Scientist: The target is an HMA domain-containing protein from Bacteroidota: MIEVFRTNIDTVKEAAVMAGKLAEKLPGSRINFDLEDCDRVLRVEAAFVCPEEVRGLLLASGYHCERLD

The starting antibody Fv, numbered sequentially along each chain, is: VH: QVQLKESGPGLVAPSQSLSITCTVSGLSLTEVSLNWVRQPPGKGLEWLGMIKGDGKLRYNSTLKSRLSISKDNSKSQIFLKMNSLQTIDDARYYCVRLSNSGEDETYWGQGTLVTVSA VL: QAVVTQESALTTSPGETVTLTCRSSTGAVTVFRVVNWVQEKPDHLFTGLIGASNYRLPGVPARFSGSLIGDKAALTITGAQTEDEAIYFCALGISSQYVFGGGTKLTVL

Predicted complex (target, then binder):
């Protein structure tokens, strides 16, 4: 299952920190940020992905995301 | 020092193809995205498309059927091909680094003028 | 296709504060939208001013700042100078593409 989100992540450093937090909270997931996309895209691949859980984890770190279709 | 330099044909016959090369120095093409932008005479700017560091592409949806963007990382060059040119495609064509995330710097080439003449 | 709208022309005086706006037809400009501000001077000299997250690019005078005002992106010049007379474009990141506004001709008298 793959879920894709637009974000407001600012820098490669912030993306790396956030990817680490997401991987810790979502075991078995693959986390990728693409900051060369103007939507600052987050891709989450796992057996199951809850979009609201992903949103909550980003918000707890001060970031916003929206699911892309 | 970053430089983006466009090289194109100048004149193109109607219904023919346009090919433009952007030679890049001071940036790694595997790490950054670059954009093609044009400005018709006396008009504003139009974004044509981009190529990402990993080679993924995005195109202006209204022009996508006529556009092809590619690159050669070893030569530090990106390429624009546009098919079926008409006089409405008269413009100065630019190779551009736009900002996608915080602390990204931007860079503009000098542009290359393309005229479609009958 | 999204349309990005800017004031066609604005006039200011040296020392005044002027604000240029950038509006999207697809809705409010939010924190998700990457905004680039670019200055054009003769002959076809383009210089980036403000990038994503309102980052002021190196070498750009501190009088230039980017922000969100209401549902629009904004470029504010605090204490305009005669050399700021130029055309100003915004580019909005929309659906993984960029859309440029029509440009604002700023006159400084």
């Amino acid at each position: 299952m793959i879920e894709v989100f637009r974000t407001n992540i600012d820098t490669v450093k912030e993306a790396a920190v956030m990817a680490g937090k997401l991987a810790e909270k979502l075991p078995g997931s693959r986390i990728n940020f693409d900051l060369e996309d103007c939507d600052r895209v987050l891709r989450v691949e796992a057996a199951f992905v809850c979009p609201e859980e992903v949103r909550g984890l980003l918000l707890a770190s001060g970031y916003h995301c929206e699911r892309l279709d | 020092q970053v430089q983006l330099k466009e090289s194109g044909p100048g004149l193109v016959a109607p219904s023919q193809s346009l090919s433009i090369t952007c030679t890049v120095s001071g940036l790694s093409l595997t790490e950054v995205s670059l954009n093609w932008v044009r400005q018709p005479p006396g008009k504003g700017l139009e974004w044509l498309g981009m190529i990402k560091g990993d080679g993924k592409l995005r195109y202006n949806s209204t022009l996508k059927s006529r556009l092809s963007i590619s690159k050669d990382n070893s030569k530090s060059q990106i390429f624009l091909k546009m098919n079926s040119l008409q006089t409405i495609d008269d413009a100065r064509y630019y190779c551009v680094r736009l900002s996608n995330s915080g602390e990204d710097e931007t860079y503009w080439g000098q542009g290359t003028l393309v005229t479609v003449s009958a | 296709q999204a349309v990005v709208t800017q004031e066609s022309a604005l006039t200011t005086s040296p020392g005044e504060t002027v604000t240029l706006t950038c509006r999207s037809s697809t809705g409010a400009v939010t924190v998700f939208r990457v905004v680039n501000w670019v200055q054009e001077k003769p002959d076809h000299l383009f210089t980036g001013l403000i990038g994503a997250s309102n980052y002021r690019l190196p070498g750009v005078p501190a009088r230039f700042s980017g922000s969100l005002i209401g549902d629009k992106a904004a470029l504010t010049i605090t204490g305009a100078q005669t050399e700021d007379e130029a055309i100003y474009f915004c580019a909005l990141g929309i659906s993984s593409q960029y859309v440029f506004g029509g440009g604002t001709k700023l006159t400084v008298l």

Colleague: Every structure and outcome here is a model's prediction, untested by experiment.

Scientist: Might the mutant with G to Q at VH position 102 be expected to bind more poorly?

Colleague: No, predicted binding is similar, so the starting design remains our template. G102, in CDR-H3, hydrogen-bonds backbone to backbone with target D10. Glutamine keeps that bond and rests against target T11, while VH S101 settles against D10, but the added contact brings no clear benefit.

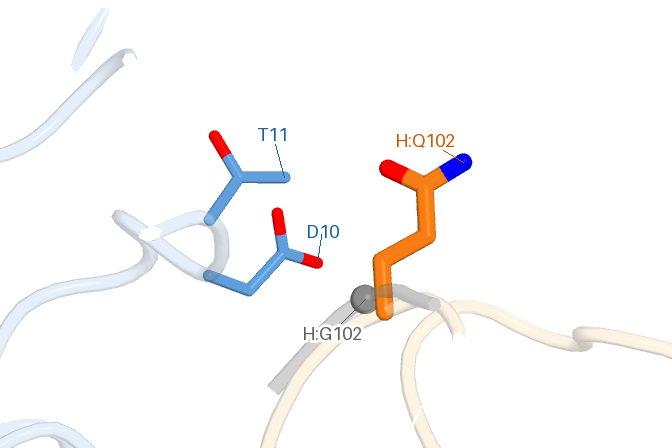
G to Q at VH 102 near target D10 and T11, with the old side chain gray, the new one orange and target residues blue. Dashes in these pictures mark polar contacts in a single prediction; some don't hold up in repeat predictions, and the text doesn't count them.

Scientist: Is G to T at that position tolerated without loss of affinity?

Colleague: Yes, with predicted affinity about unchanged. Threonine leans on target D10 but loses the backbone bond. VH S101 now bonds to D10's backbone, and VH N100 to that of target E36, which may compensate. The template keeps glycine.

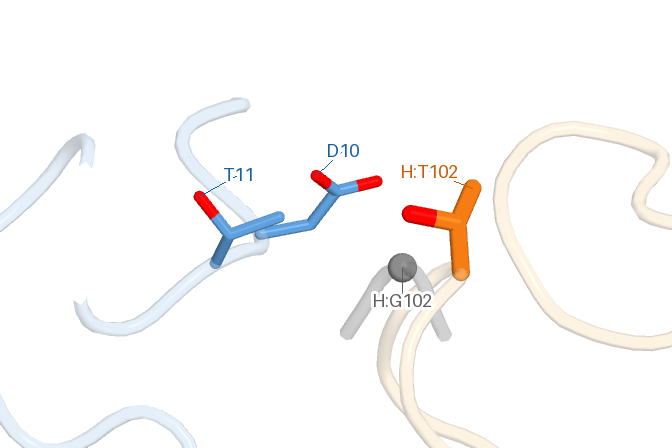
G to T at VH 102, with target D10 and T11.

Scientist: How does S to I at VH position 101 stack up against the template?

Colleague: Far behind it in predicted binding, so we drop it. This CDR-H3 serine only grazes target D10, L35 and R40. Isoleucine yields no reliable model of the complex, so its contacts are unknown. Perhaps a bulkier, wholly nonpolar side chain cannot fit this partly charged spot.

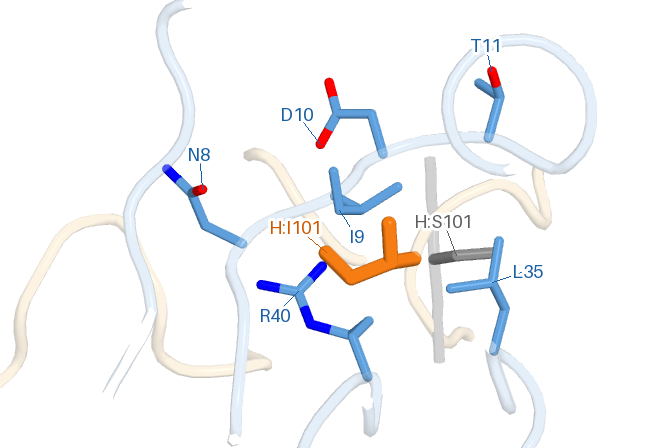
S to I at VH 101, laid onto the template's pose, with target residues including D10, L35 and R40.

Scientist: Tell me if G to L at VL position 93 compromises binding.

Colleague: Yes, severely, according to the prediction. G93, in CDR-L3, just brushes target C38, and the leucine mutant cannot be placed on the target with any certainty. Glycine may stay useful because it leaves room, or because it allows a loop shape that leucine resists. We keep it.

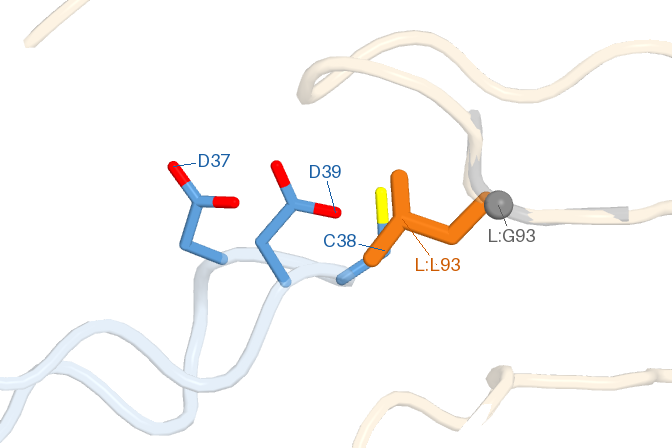
G to L at VL 93, laid onto the template's pose, with target D37, C38 and D39.

Scientist: How would S to T at VH position 101 change the interaction with the target?

Colleague: It is predicted to strengthen it, and this mutant becomes the template. Threonine fits against target D10 and L35, which serine hardly reaches. VH N100 gains hydrogen bonds to the backbone of target L35 and E36, and VH G53's backbone bonds to E36. In exchange, E36 loses its salt bridge to VH R97 and its bond to the VH S33 side chain. Threonine probably adds just enough bulk while keeping the hydroxyl that isoleucine lacks.

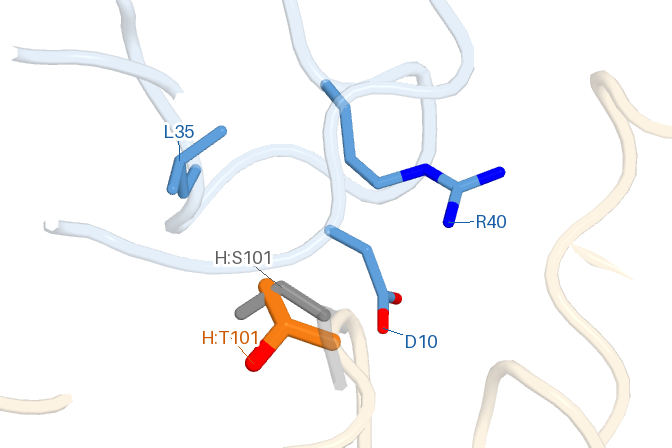
S to T at VH 101, with target D10, L35 and R40.

Scientist: Might G to K at VH position 102 be expected to weaken binding?

Colleague: No, the model has it binding better, so K102 joins T101 in the template. Lysine preserves glycine's backbone bonding to target D10 and lies along D10 and T11, while the VH N100 backbone gains a bond to target R40. Positive charge may suit this acidic neighborhood, although no salt bridge appears. The glutamine and threonine mutants still have S101, so the comparison doesn't isolate charge.

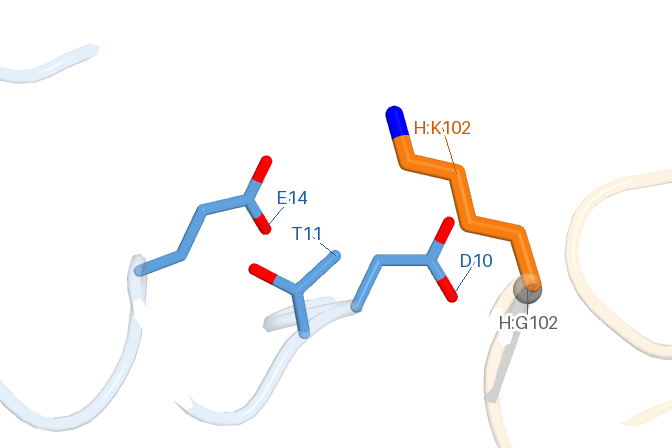
G to K at VH 102, with target D10, T11 and E14.

Scientist: Is F to K at VL position 32 tolerated without loss of affinity?

Colleague: No, predicted affinity falls, and the template stands. This CDR-L1 phenylalanine covers target R6, T7, H64, C65 and E66, mostly strand residues. Lysine retains H64, forms a salt bridge with E66 and bonds through its backbone to target R40, but it covers less and brings positive charge near R6. Those costs seem to outweigh the bridge.

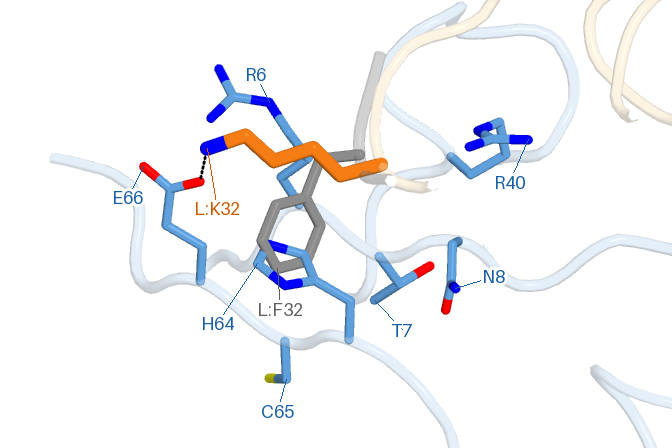
F to K at VL 32, with target residues including R6, H64 and E66.

Scientist: How does G to R at VH position 53 compare with the template?

Colleague: Roughly level in predicted binding, so it isn't adopted. In CDR-H2, arginine keeps glycine's backbone bond to target E36 and adds close contact and a salt bridge there. VH K102 also bridges to target D10, but its backbone bonding to D10 is reduced, and VH S33 loses its backbone bond to E36. The gains and losses may cancel.

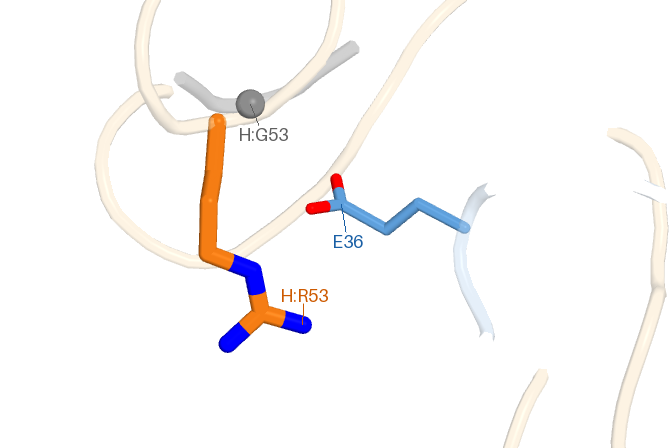
G to R at VH 53, with target E36.

Scientist: Tell me if Y to L at VL position 98 compromises binding.

Colleague: Yes, the predicted loss is large, so tyrosine stays. Both side chains sit against target C38 from CDR-L3, and the only bond lost runs from the VH N100 backbone to target R40. That hardly explains so large a drop. The aromatic ring may help support the surrounding loops.

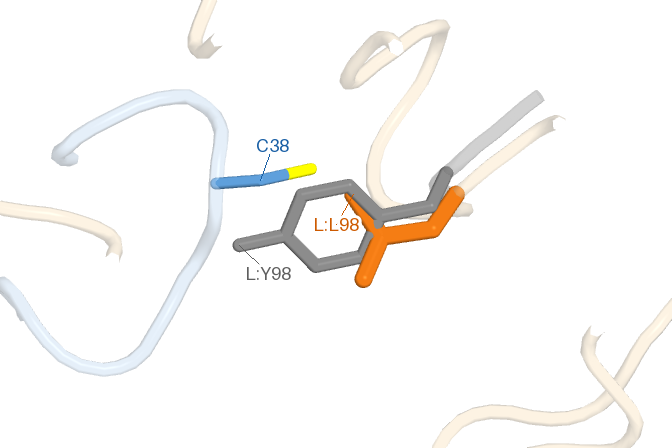
Y to L at VL 98, with target C38.

Scientist: How would S to A at VH position 33 affect the interaction?

Colleague: It likely wouldn't change it, by the prediction. This CDR-H1 serine touches target E36 and bonds to it through the backbone. Alanine keeps the contact without the bond, which suggests that bond is dispensable. The template retains serine.

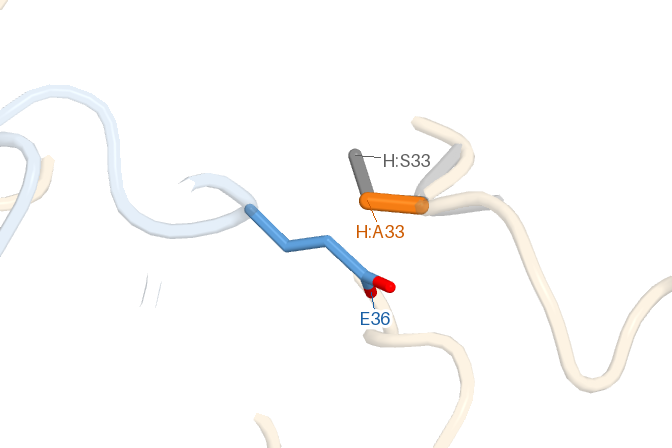
S to A at VH 33, with target E36.

Scientist: Might N to T at VH position 100 be expected to bind more poorly?

Colleague: Yes, poorer binding is expected, and we leave it out. From CDR-H3, asparagine bonds to the backbone of target L35 and E36, touches C38, and reaches R40 with its own backbone. Threonine holds only L35 and C38, and VH K102 loses some backbone bonding to target D10. A short hydroxyl side chain apparently cannot span what the amide does.

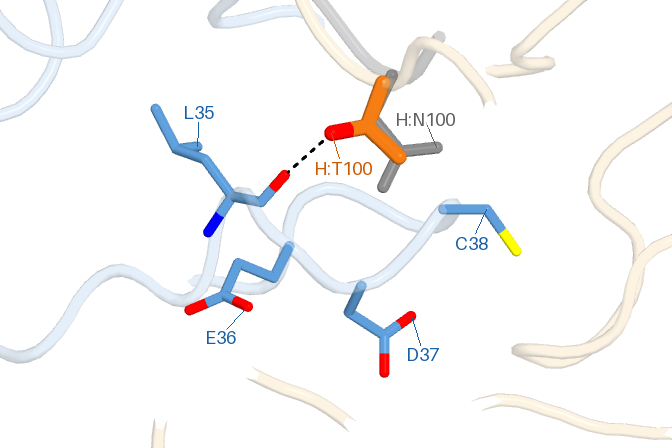
N to T at VH 100, with target L35, E36, D37 and C38.

Scientist: Is N to V tolerated there without loss of affinity?

Colleague: No, affinity is predicted to drop, so asparagine remains. Valine rests against target E36 and R40 but makes none of asparagine's hydrogen bonds, though the VL F32 backbone picks up one to R40. Both replacements point to the amide as the useful feature, since it can pair with the target loop's exposed backbone.

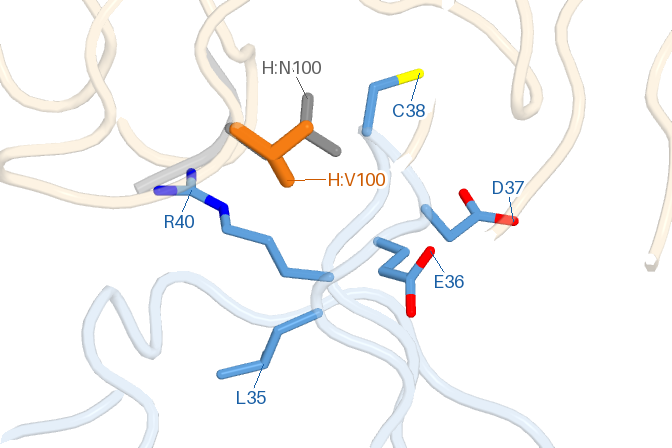
N to V at VH 100, with target L35 through C38 and R40.

Scientist: How does F to L at VL position 32 stack up against the template?

Colleague: Ahead of it in predicted binding, so L32 is carried forward with VH T101 and K102. Leucine keeps target R6, T7, H64 and C65, trades E66 for N8, and gains a backbone bond to R40. The lysine mutant has that bond too, so the likelier advantage is a compact, uncharged side chain that fits this patch.

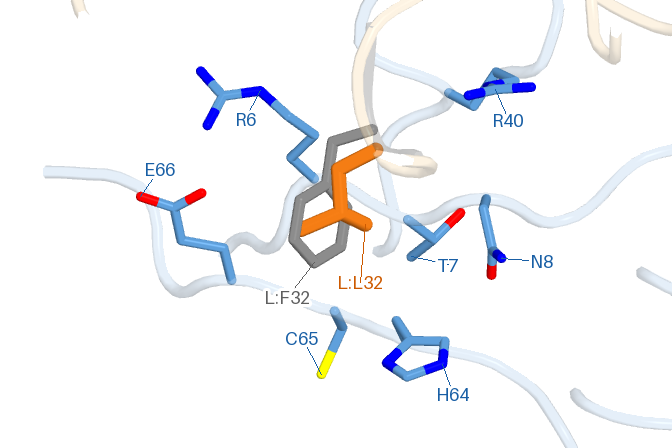
F to L at VL 32, with target residues including R6, T7, N8, H64 and C65.

Scientist: Tell me if V to T at VL position 31 compromises binding.

Colleague: No, modelled binding is intact but no better, so valine stays. Both residues bond to target R40 through the CDR-L1 backbone. Threonine exchanges valine's contact with target H64 for a hydrogen bond to N8, apparently an even trade.

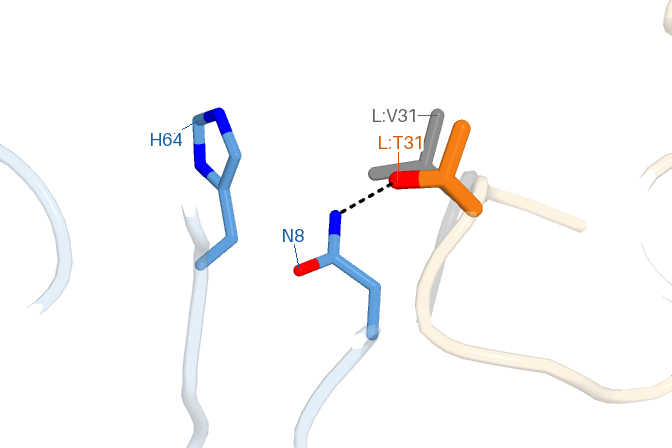
V to T at VL 31, with target N8 and H64.

Scientist: How would E to T at VH position 31 change the interaction?

Colleague: The prediction shows little difference, and the template is unchanged. Either residue in this CDR-H1 position only skims target E36. Removing a negative charge near an acidic residue could help in principle, but this one is probably too peripheral to matter.

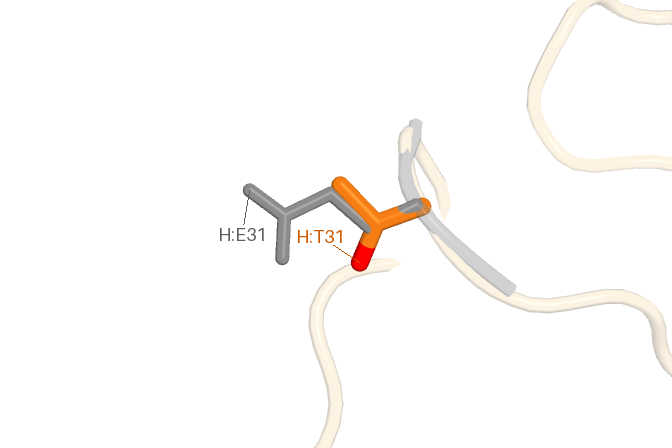
E to T at VH 31, with no target residue close enough to draw.

Scientist: Might S to N at VL position 95 be expected to weaken binding?

Colleague: No, it should bind about as well, and we keep serine. S95, in CDR-L3, lies at the fringe of target R6 and D39. Asparagine reaches far enough to hydrogen-bond with R6, but an edge bond may do little more than replace one to water.

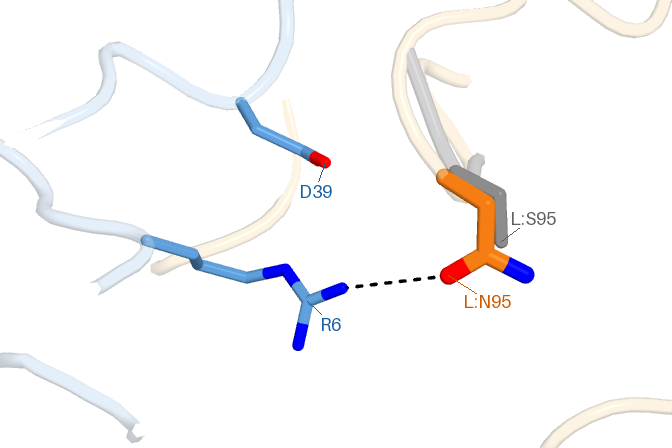
S to N at VL 95, with target R6 and D39.

Scientist: Is G to S at VH position 53 tolerated without loss of affinity?

Colleague: Yes, computed affinity is about the same, so glycine remains. Serine keeps the backbone bond to target E36 and adds one from its hydroxyl. As with arginine here, engaging E36 further brings no evident reward.

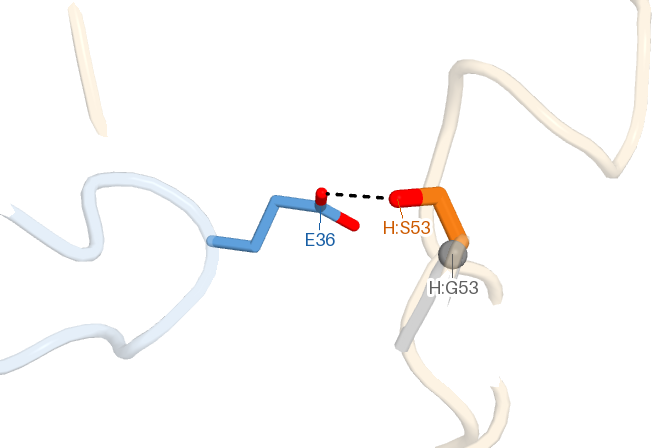
G to S at VH 53, with target E36.

Scientist: How does E to D at VH position 103 compare with the template?

Colleague: About level in predicted binding, so it isn't taken up. Both acidic residues in CDR-H3 touch target T11 and bond to the backbone of V12, in a helix. With aspartate, VH K102 gains a salt bridge to target D10 but leaves T11. Either length seems to serve.

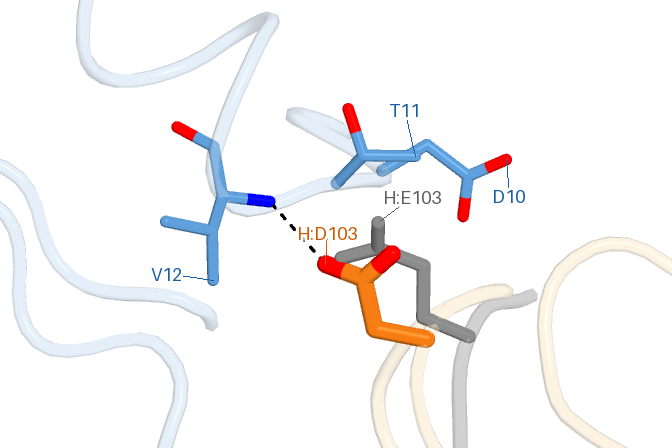
E to D at VH 103, with target D10, T11 and V12.

Scientist: Which design comes out best overall?

Colleague: The one with S to T at VH 101, G to K at VH 102 and F to L at VL 32. It is predicted to bind far better than the start, with a confidently modelled interface: VH: QVQLKESGPGLVAPSQSLSITCTVSGLSLTEVSLNWVRQPPGKGLEWLGMIKGDGKLRYNSTLKSRLSISKDNSKSQIFLKMNSLQTIDDARYYCVRLSNTKEDETYWGQGTLVTVSA VL: QAVVTQESALTTSPGETVTLTCRSSTGAVTVLRVVNWVQEKPDHLFTGLIGASNYRLPGVPARFSGSLIGDKAALTITGAQTEDEAIYFCALGISSQYVFGGGTKLTVL

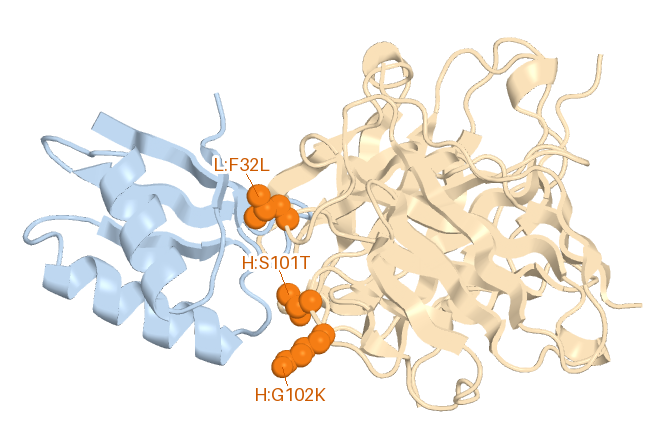
The whole final complex, with the target pale blue, the binder pale orange and side chains that differ from the start as orange spheres.

Scientist: So what does this target want from a binder?

Colleague: The predictions favor a close fit around its loop from L35 to R40: an amide at VH 100 to bond with the backbone, and tyrosine at VL 98 and glycine at VL 93 beside C38. Near target D10, they favor small, polar threonine at VH 101 and lysine at VH 102. Over target R6, T7 and H64, they favor an uncharged hydrophobic residue at VL 32, with leucine ahead of phenylalanine.

VH K52 and R58 supply positive charge to target D37, K52 also to D34, and VL S96 bonds to D37 and D39, though no mutant probes those positions.

The models argue against large nonpolar side chains at VH 101 or VL 93, lysine at VL 32, and replacing VH N100 with threonine or valine or VL Y98 with leucine. Extra bonds to target E36 or at the rim bring little predicted gain.